Student: One tyrosine stands out in this site, in a glycine-rich loop of the target, 5-formyltetrahydrofolate cyclo-ligase from Flammeovirgaceae.

The target sequence is MFAAQKAELRKEILKQRKELSTEEVNAQAEKLTVQLIDFVEKENVSCVHTYLPIQNELNTLPFVEYCLSKGIKIIVPKTLGERQMKNLDLESLEDLVEGKYKTLYPKSEKVFEGNYDMIIVPALAYDTNGGRLGYGAGYYDTFLKQHPHAVKIGLAYPFQVVESVPMEEHDVPLDMLFA

The starting minibinder, 76 residues long, is DFDAMYDLLKEFGLVRFLPQFIDYLEEKMKSDDEEERKKAEELYEKLKKGEATEEELEELMIKTWEWLEEEAKKEQ

This is the structural model for those sequences.
């Protein structure tokens, strides 16, 4: 039974992430942004799905700003409750407004229904075999199954990388992990 | 309005779970089990006032994850 193992791991990771200093958050964001930019340039990525960071989640905003400045399409999720999300074009960070759940989404609500070259998948923990431990809602597993050709990427602080994440048979693994 | 609940969750690093906690509690407030329903209603009102304890948030987190795992299995 993985449920107790997952819960304990989530608690441990959330504690460590809460304890990060501003300097640690900024340093990791800078390091991974360089790696992400290098990747999108080398692979000619034109369409990226990404989360917008909350609290001490790995800060994706510098990478988002880079993509927008280069005309790389950015798509972000709006959480709808009941384990649903809507995927919206983000044309500018100035378009972001606060939703019902106090998370940011693009004001225009322009739905994107195309394909992605790359999906940045949020999680609390990762392993080196494509395993990830998400926030538990299952939003991403359904979404990732619908986009088998997108490169699925995790972004981690070093403490989020563990020896093995408890995985179910139907869980969709990541293709790459930047840490 | 979720302002006080958001601020409480922010203090404990749990803001990303706000929609999940709401989904869980709203589901339990529909339960046929009166005790379950009453407990959920009381906790939901405490959360909206920003008044839940760390222990209550940890229990909520665990129960919410267990519920979401079971819901995911039903959809397989």
């Amino acid at each position: 039974m993985f449920a107790a193992q997952k819960a304990e791991l989530r608690k441990e990771i959330l504690k460590q992430r809460k304890e990060l200093s501003t300097e640690e958050v900024n340093a990791q964001a800078e390091k991974l942004t360089v790696q992400l930019i290098d990747f999108v340039e080398k692979e000619n990525v034109s369409c990226v799905h990404t989360y917008l960071p909350i609290q001490n989640e790995l800060n994706t905003l510098p990478f988002v700003e880079y993509c927008l400045s280069k005309g790389i399409k950015i798509i972000v999720p709006k959480t709808l409750g009941e384990r649903q999300m809507k995927n919206l074009d983000l044309e500018s960070l100035e378009d972001l407004v606060e939703g019902k759940y106090k998370t940011l989404y693009p004001k225009s609500e322009k739905v994107f229904e195309g394909n992605y070259d790359m999906i940045i998948v949020p999680a609390l923990a990762y392993d080196t075999n494509g395993g990830r431990l998400g926030y538990g809602a299952g939003y991403y597993d359904t979404f990732l199954k619908q986009h088998p050709h997108a490169v699925k990427i995790g972004l981690a602080y070093p403490f989020q990388v563990v020896e093995s994440v408890p995985m179910e048979e139907h869980d969709v693994p990541l293709d790459m992990l930047f840490a | 309005d979720f302002d006080a609940m958001y601020d409480l969750l922010k203090e404990f690093g749990l803001v990303r779970f706000l929609p999940q906690f709401i989904d869980y509690l709203e589901e339990k407030m529909k339960s046929d089990d009166e005790e379950e329903r009453k407990k959920a209603e009381e906790l939901y009102e405490k959360l909206k006032k920003g008044e839940a304890t760390e222990e209550e948030l940890e229990e909520l987190m665990i129960k919410t994850w267990e519920w979401l795992e079971e819901e995911a299995k039903k959809e397989q």

What meets that tyrosine?

Tutor: It is the target's Tyr135, and the binder's second helix lies against it with Arg16 and Phe17. Nearby, the binder's fourth helix faces the target's Lys6, Arg10 and Arg83. Every structure and outcome here is computed, with nothing measured in a laboratory. Each step mutates the incumbent, the best binder so far, and is judged against it.

Student: What happens with p.Leu9Phe and p.Lys10Tyr, in the first helix?

Tutor: Predicted affinity falls. Tyr10 keeps the lysine's backbone hydrogen bond to the target's Gln55 and adds packing there, while position 9 loses its faint touch on that residue. Elsewhere, the binder's Gln20 loses a hydrogen bond to the target's Tyr135 backbone, so the cost may be indirect. Both mutations are dropped.

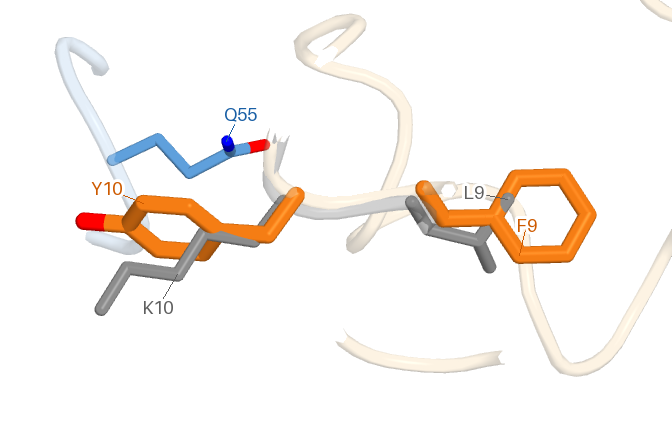
The mutations p.Leu9Phe and p.Lys10Tyr near the target's Gln55, with old side chains gray, new ones orange and target residues blue. In every panel, a dashed line is a polar contact in that particular model; the text counts only contacts that most of the models share.

Student: And p.Arg16Ala with p.Glu58Ser?

Tutor: Predicted affinity is lower. Arg16 makes a salt bridge with the target's Glu57, hydrogen-bonds to its Leu52 backbone and packs against its Ile54 and Tyr135. Alanine retains only the Tyr135 contact. Ser58, in the fourth helix, gains a hydrogen bond to the target's Lys11, apparently too little compensation. The incumbent stays.

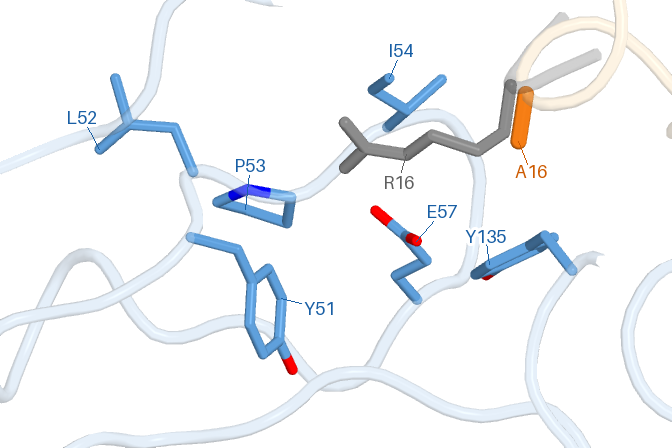
The mutation p.Arg16Ala with the target's Leu52, Ile54, Glu57 and Tyr135.

Student: How about p.Lys10Asn with p.Arg16Tyr?

Tutor: Predicted affinity falls sharply, and the pair is discarded. The binder has no reliable placement, so new contacts cannot be read. Tyrosine lacks the charge that pairs Arg16 with the target's Glu57, a plausible cause, though Asn10 may contribute.

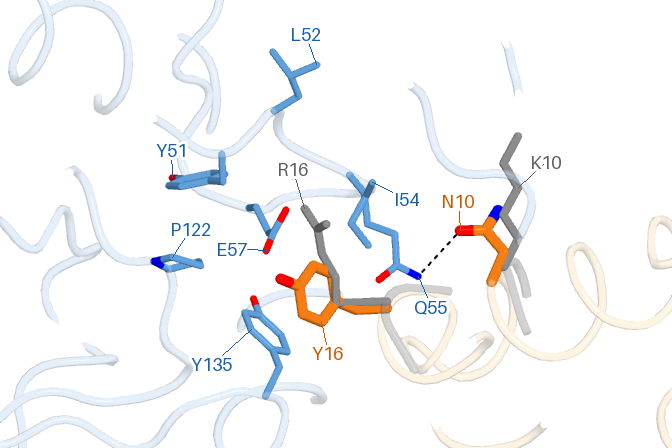
The mutations p.Lys10Asn and p.Arg16Tyr with the target's Ile54, Gln55, Glu57 and Tyr135.

Student: What do p.Trp65Asp and p.Leu68Asn do in the fourth helix?

Tutor: They raise predicted affinity, and this design becomes the incumbent. Trp65 lies against the target's Ala7, Arg10 and Leu14, whereas aspartate forms salt bridges with its Lys6 and Arg10. Leu68 rests on the target's Arg83 and Ala137; asparagine keeps the Ala137 contact and hydrogen-bonds to the Gly136 backbone. Polar groups seem to suit these charges and backbone atoms, although the credit cannot be divided.

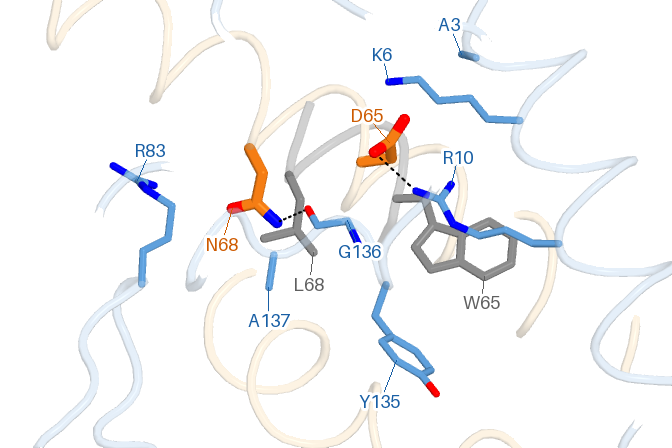
The mutations p.Trp65Asp and p.Leu68Asn with the target's Lys6, Arg10, Gly136 and Ala137.

Student: What of p.Arg16Thr with p.Phe17Tyr?

Tutor: Predicted affinity falls, so neither is kept. Thr16 still touches the target's Ile54, Glu57 and Tyr135, but without the salt bridge or the hydrogen bond to Leu52. Phe17 nestles among the target's Arg10, Leu14, Leu124 and Tyr135, which tyrosine only grazes. Either loss could matter.

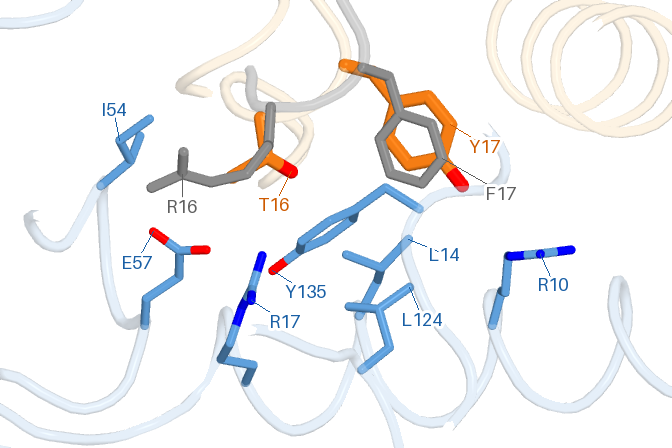
The mutations p.Arg16Thr and p.Phe17Tyr with the target's Leu14, Glu57, Leu124 and Tyr135.

Student: And p.Phe2Met with p.Glu71Val, near opposite ends of the binder?

Tutor: Predicted affinity is about the same. Position 2 shifts its packing from the target's Lys100 to Lys102, and Val71 leans on the target's Arg83, which glutamate only brushes. These modest changes bring no clear advantage, and the incumbent stays.

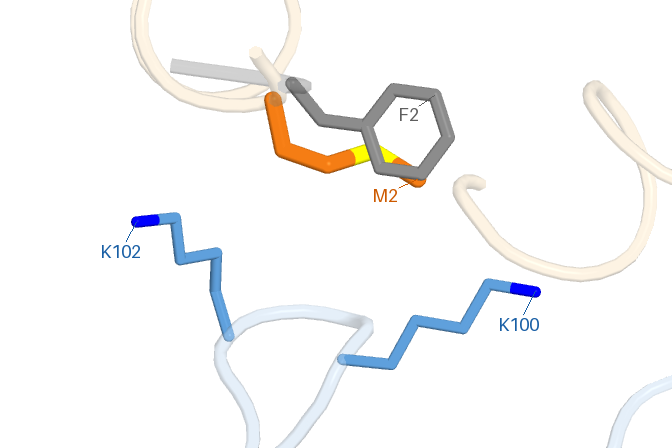
The mutation p.Phe2Met with the target's Lys100 and Lys102.

Student: How does p.Tyr6Gln fare with p.Phe17Tyr?

Tutor: Predicted affinity is lower, and both are dropped. Gln6 packs against the target's Lys102 just as tyrosine does. Tyr17, however, holds only the target's Tyr135, losing Arg10, Leu14 and Leu124. Both designs with Tyr17 lose packing here, which suggests that its hydroxyl fits poorly beside the leucines.

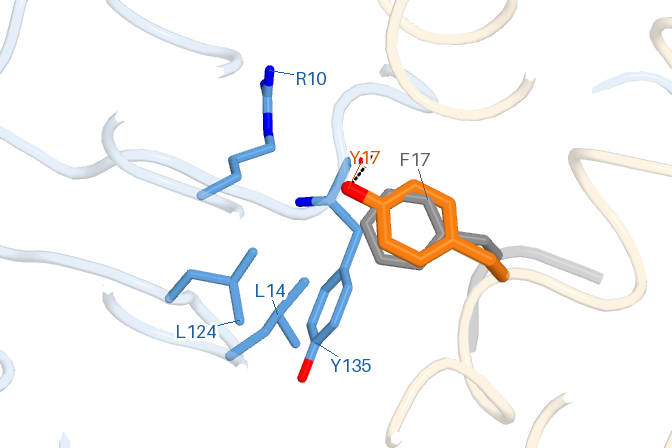
The mutation p.Phe17Tyr with the target's Arg10, Leu14, Leu124 and Tyr135.

Student: What comes of p.Ile62Val and p.Ala72Leu, both in the fourth helix?

Tutor: Predicted affinity rises, and both are carried forward. Val62 has less contact with the target's Ala7 than isoleucine has, while Leu72, like alanine, packs against the target's His170. Elsewhere, the binder's Asn68 gains a hydrogen bond to the target's Arg83, and its Pro19 meets the target's Tyr139. The helix may settle differently, but the mutated residues' own contacts do not explain the gain.

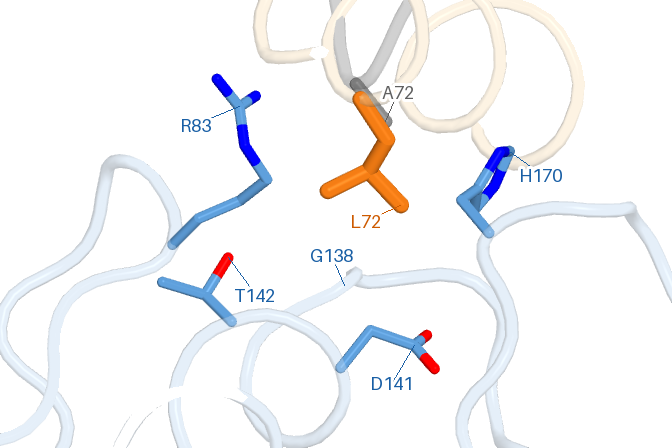
The mutation p.Ala72Leu with the target's Arg83, Asp141 and His170.

Student: And p.Pro19His with p.Lys49Asn?

Tutor: Predicted affinity falls, leaving the incumbent in place. Pro19 sits against the target's Thr79, Tyr101 and Tyr139. Histidine gives up Tyr139 but reaches the target's Leu80, hydrogen-bonding to its backbone. Position 49, in the third helix, has no lasting target contact either way. The binder's Asn68 also loses its bond to the target's Arg83, so the local gain may be outweighed elsewhere.

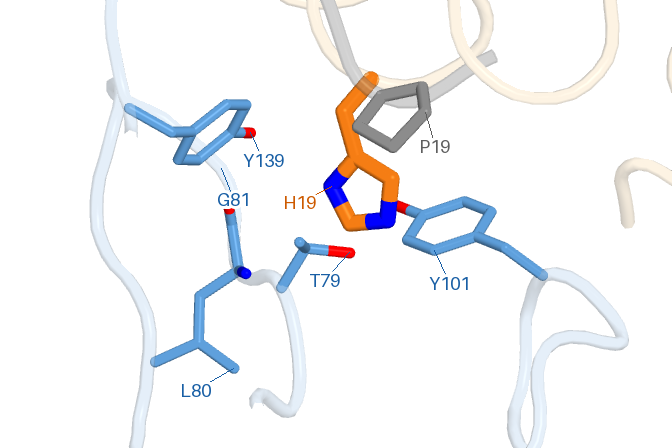
The mutation p.Pro19His with the target's Thr79, Leu80, Tyr101 and Tyr139.

Student: What about p.Pro19Arg with p.Gln20Phe?

Tutor: Predicted affinity is higher, making this the incumbent. Arg19 loses proline's contact with the target's Tyr139 but hydrogen-bonds to its Thr79 side chain and its Thr79 and Leu80 backbone, still packing against Tyr101. Phe20 trades glutamine's hydrogen bond to the target's Tyr135 backbone for packing across Tyr135, Ala137 and Tyr139. A long hydrogen-bond donor plausibly suits the strand, and an aromatic ring the tyrosines, though their shares are unknown.

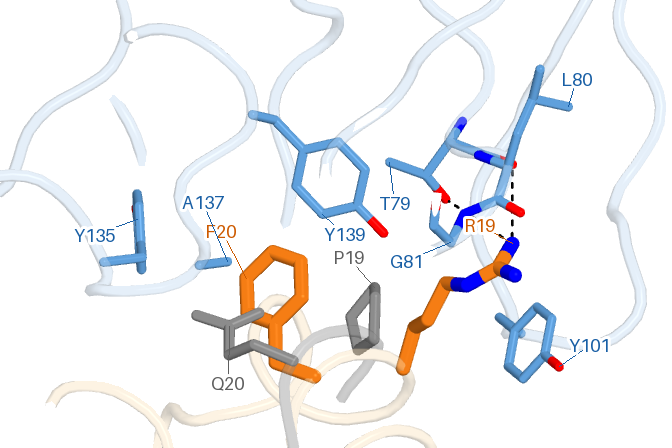
The mutations p.Pro19Arg and p.Gln20Phe with the target's Thr79, Leu80, Tyr135 and Tyr139.

Student: How do p.Glu58Tyr and p.Glu69Gln do?

Tutor: Predicted affinity hardly moves, and neither is adopted. Tyr58 keeps glutamate's packing against the target's Lys11 but loses the salt bridge. Gln69 gives up a salt bridge to the target's Lys6, escapes the like charge of its Glu168 and hydrogen-bonds to its His170. Gains and losses may cancel.

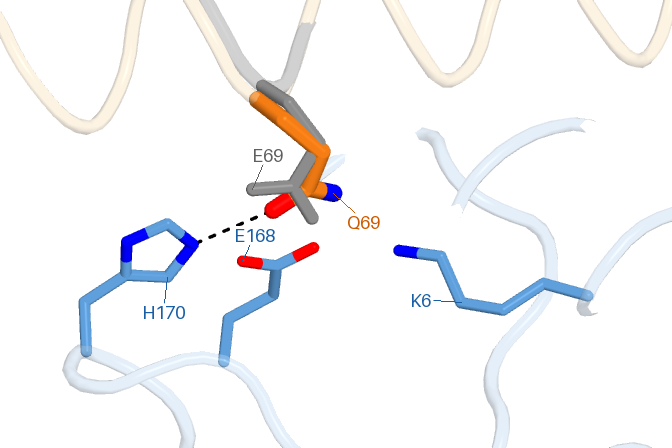
The mutation p.Glu69Gln with the target's Lys6, Glu168 and His170.

Student: And p.Leu18Ala with p.Asn68Tyr?

Tutor: Predicted affinity is far lower, so both are dropped. Leu18 packs against the target's Tyr101 and Lys102, while alanine scarcely reaches Tyr101. Tyr68 lies against the target's Arg83, Gly136 and Ala137, but lacks asparagine's hydrogen bonds to Arg83 and the Gly136 backbone. The design thus gives up both nonpolar packing and polar pairing.

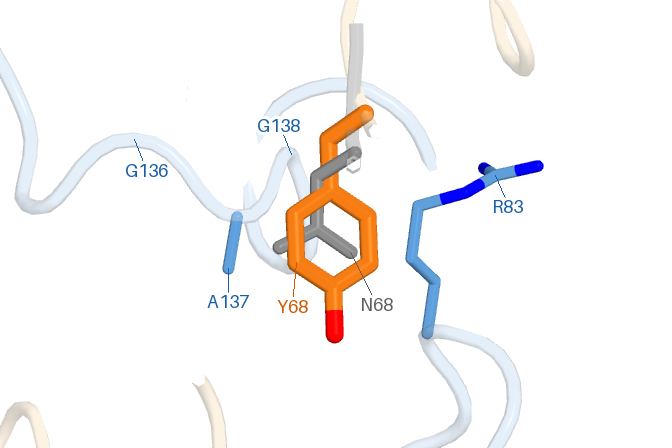
The mutation p.Asn68Tyr with the target's Arg83, Gly136 and Ala137.

Student: What follows from p.Gly13Ser and p.Arg19Thr?

Tutor: Predicted affinity falls, and the incumbent holds. Ser13, in the loop before the second helix, packs against the target's Lys18, which glycine only skims. Thr19 retains just the target's Tyr101, losing arginine's hydrogen bonds to Thr79 and Leu80. Threonine is probably too short to reach that strand, though replacing the flexible glycine could also cost something.

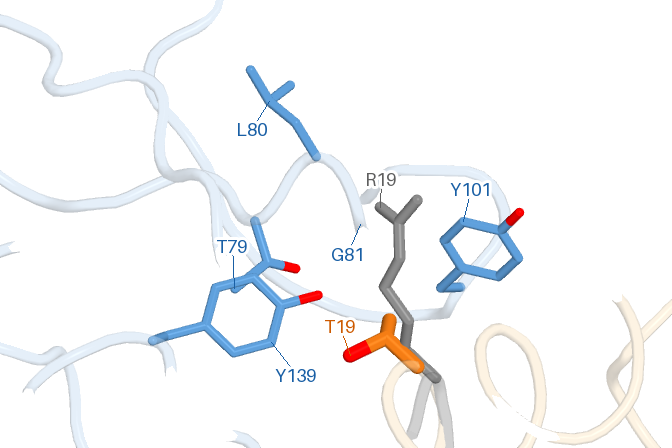
The mutation p.Arg19Thr with the target's Thr79, Leu80 and Tyr101.

Student: And p.Gly13Leu with p.Asn68Tyr?

Tutor: Predicted affinity falls steeply, and neither is kept. Leu13 adds packing against the target's Arg17, Lys18 and Gln55, but the binder's Leu14 and Phe17 both lose the target's Leu14. Tyr68 again lacks asparagine's hydrogen bonds. Two large drops share that tyrosine, making it a strong suspect, although it never appears alone.

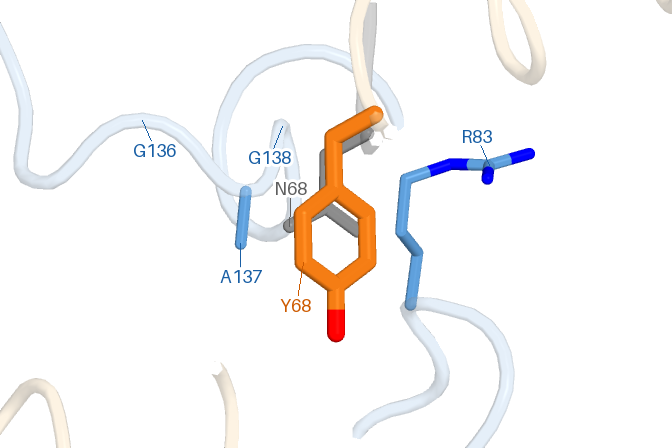
The mutation p.Asn68Tyr beside the target's Arg83, Gly136 and Ala137.

Student: What do p.Asp3Glu and p.Glu75Asn do?

Tutor: They leave predicted affinity essentially unchanged, and the incumbent stays. Glu3 preserves aspartate's salt bridge to the target's Lys102. Asn75 loses glutamate's salt bridge to the target's Arg83, suggesting that this pairing near the binder's end contributes little.

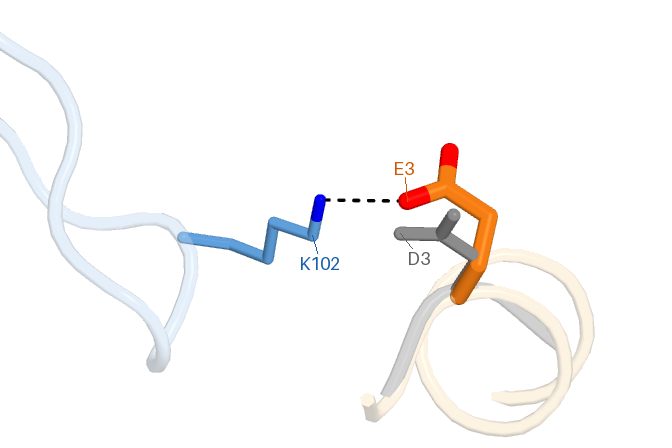
The mutation p.Asp3Glu with the target's Lys102.

Student: How about p.Asp23Arg with p.Glu58Lys?

Tutor: Predicted affinity is much lower, and both are discarded. Asp23 hardly contacts the target, whereas arginine brings a positive charge near the target's Arg83. Lys58 finds a salt bridge with the target's Glu8, but faces its Lys11 with like charge where glutamate pairs with it. Repulsion at either place could explain the drop.

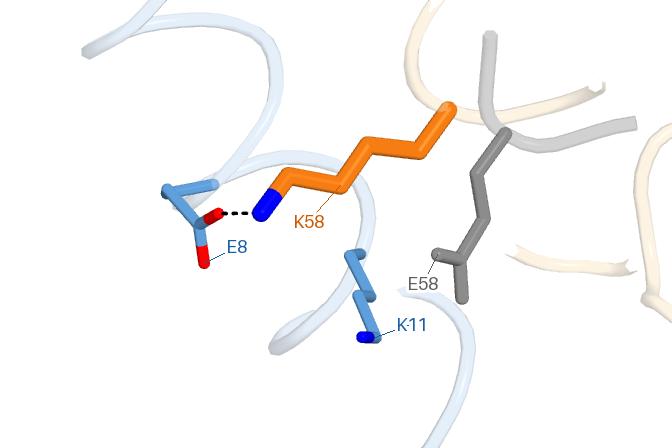
The mutation p.Glu58Lys with the target's Glu8 and Lys11.

Student: And p.Lys10Glu with p.Phe12Met?

Tutor: Predicted affinity stays about level, so the incumbent remains. Glu10 keeps the hydrogen bond to the target's Gln55; it comes from the binder's backbone, which may explain why charge reversal is tolerated. Met12, like phenylalanine, only brushes the target's Lys18.

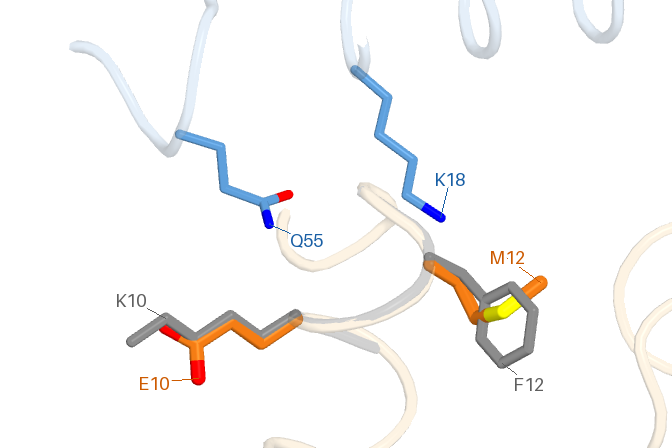
The mutations p.Lys10Glu and p.Phe12Met with the target's Lys18 and Gln55.

Student: Which design comes out best overall?

Tutor: The one carrying p.Pro19Arg, p.Gln20Phe, p.Ile62Val, p.Trp65Asp, p.Leu68Asn and p.Ala72Leu. Its predicted affinity is far higher than the starting binder's, and its interface is modelled with confidence.

Its sequence is DFDAMYDLLKEFGLVRFLRFFIDYLEEKMKSDDEEERKKAEELYEKLKKGEATEEELEELMVKTDEWNEEELKKEQ

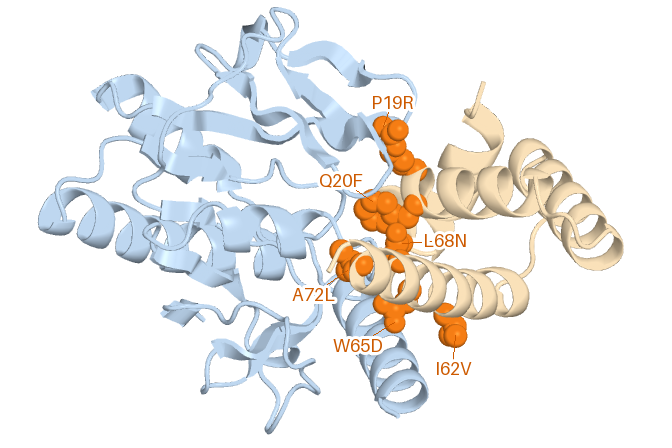
The whole final complex, with the target pale blue, the binder pale orange and side chains that differ from the start as orange spheres.

Student: So what does this target want from a binder?

Tutor: Since mutations come in pairs, preferences at single positions are inferences. In the binder's second helix, the predictions favor arginine at 16 for the target's Glu57 and Leu52 backbone, and arginine at 19 for its Thr79 and Leu80. They favor nonpolar side chains alongside: Phe17 against the target's Leu14 and Tyr135, Leu18 against its Tyr101, and Phe20 across its Tyr135 and Tyr139.

In the fourth helix, they favor aspartate at 65 for the target's Lys6 and Arg10, and a compact hydrogen-bonding asparagine at 68 for its Arg83 and Gly136. Val62 accompanies Leu72, which in the final model packs against the target's Arg83 and Asp141. Binder positions 2, 3, 12, 71 and 75 appear more forgiving.

The predictions disfavor replacing either arginine with a short side chain, putting tyrosine at 16, 17 or 68, and adding positive charge opposite the target's Lys11 and Arg83. Shrinking Leu18 or enlarging Gly13 also looks risky.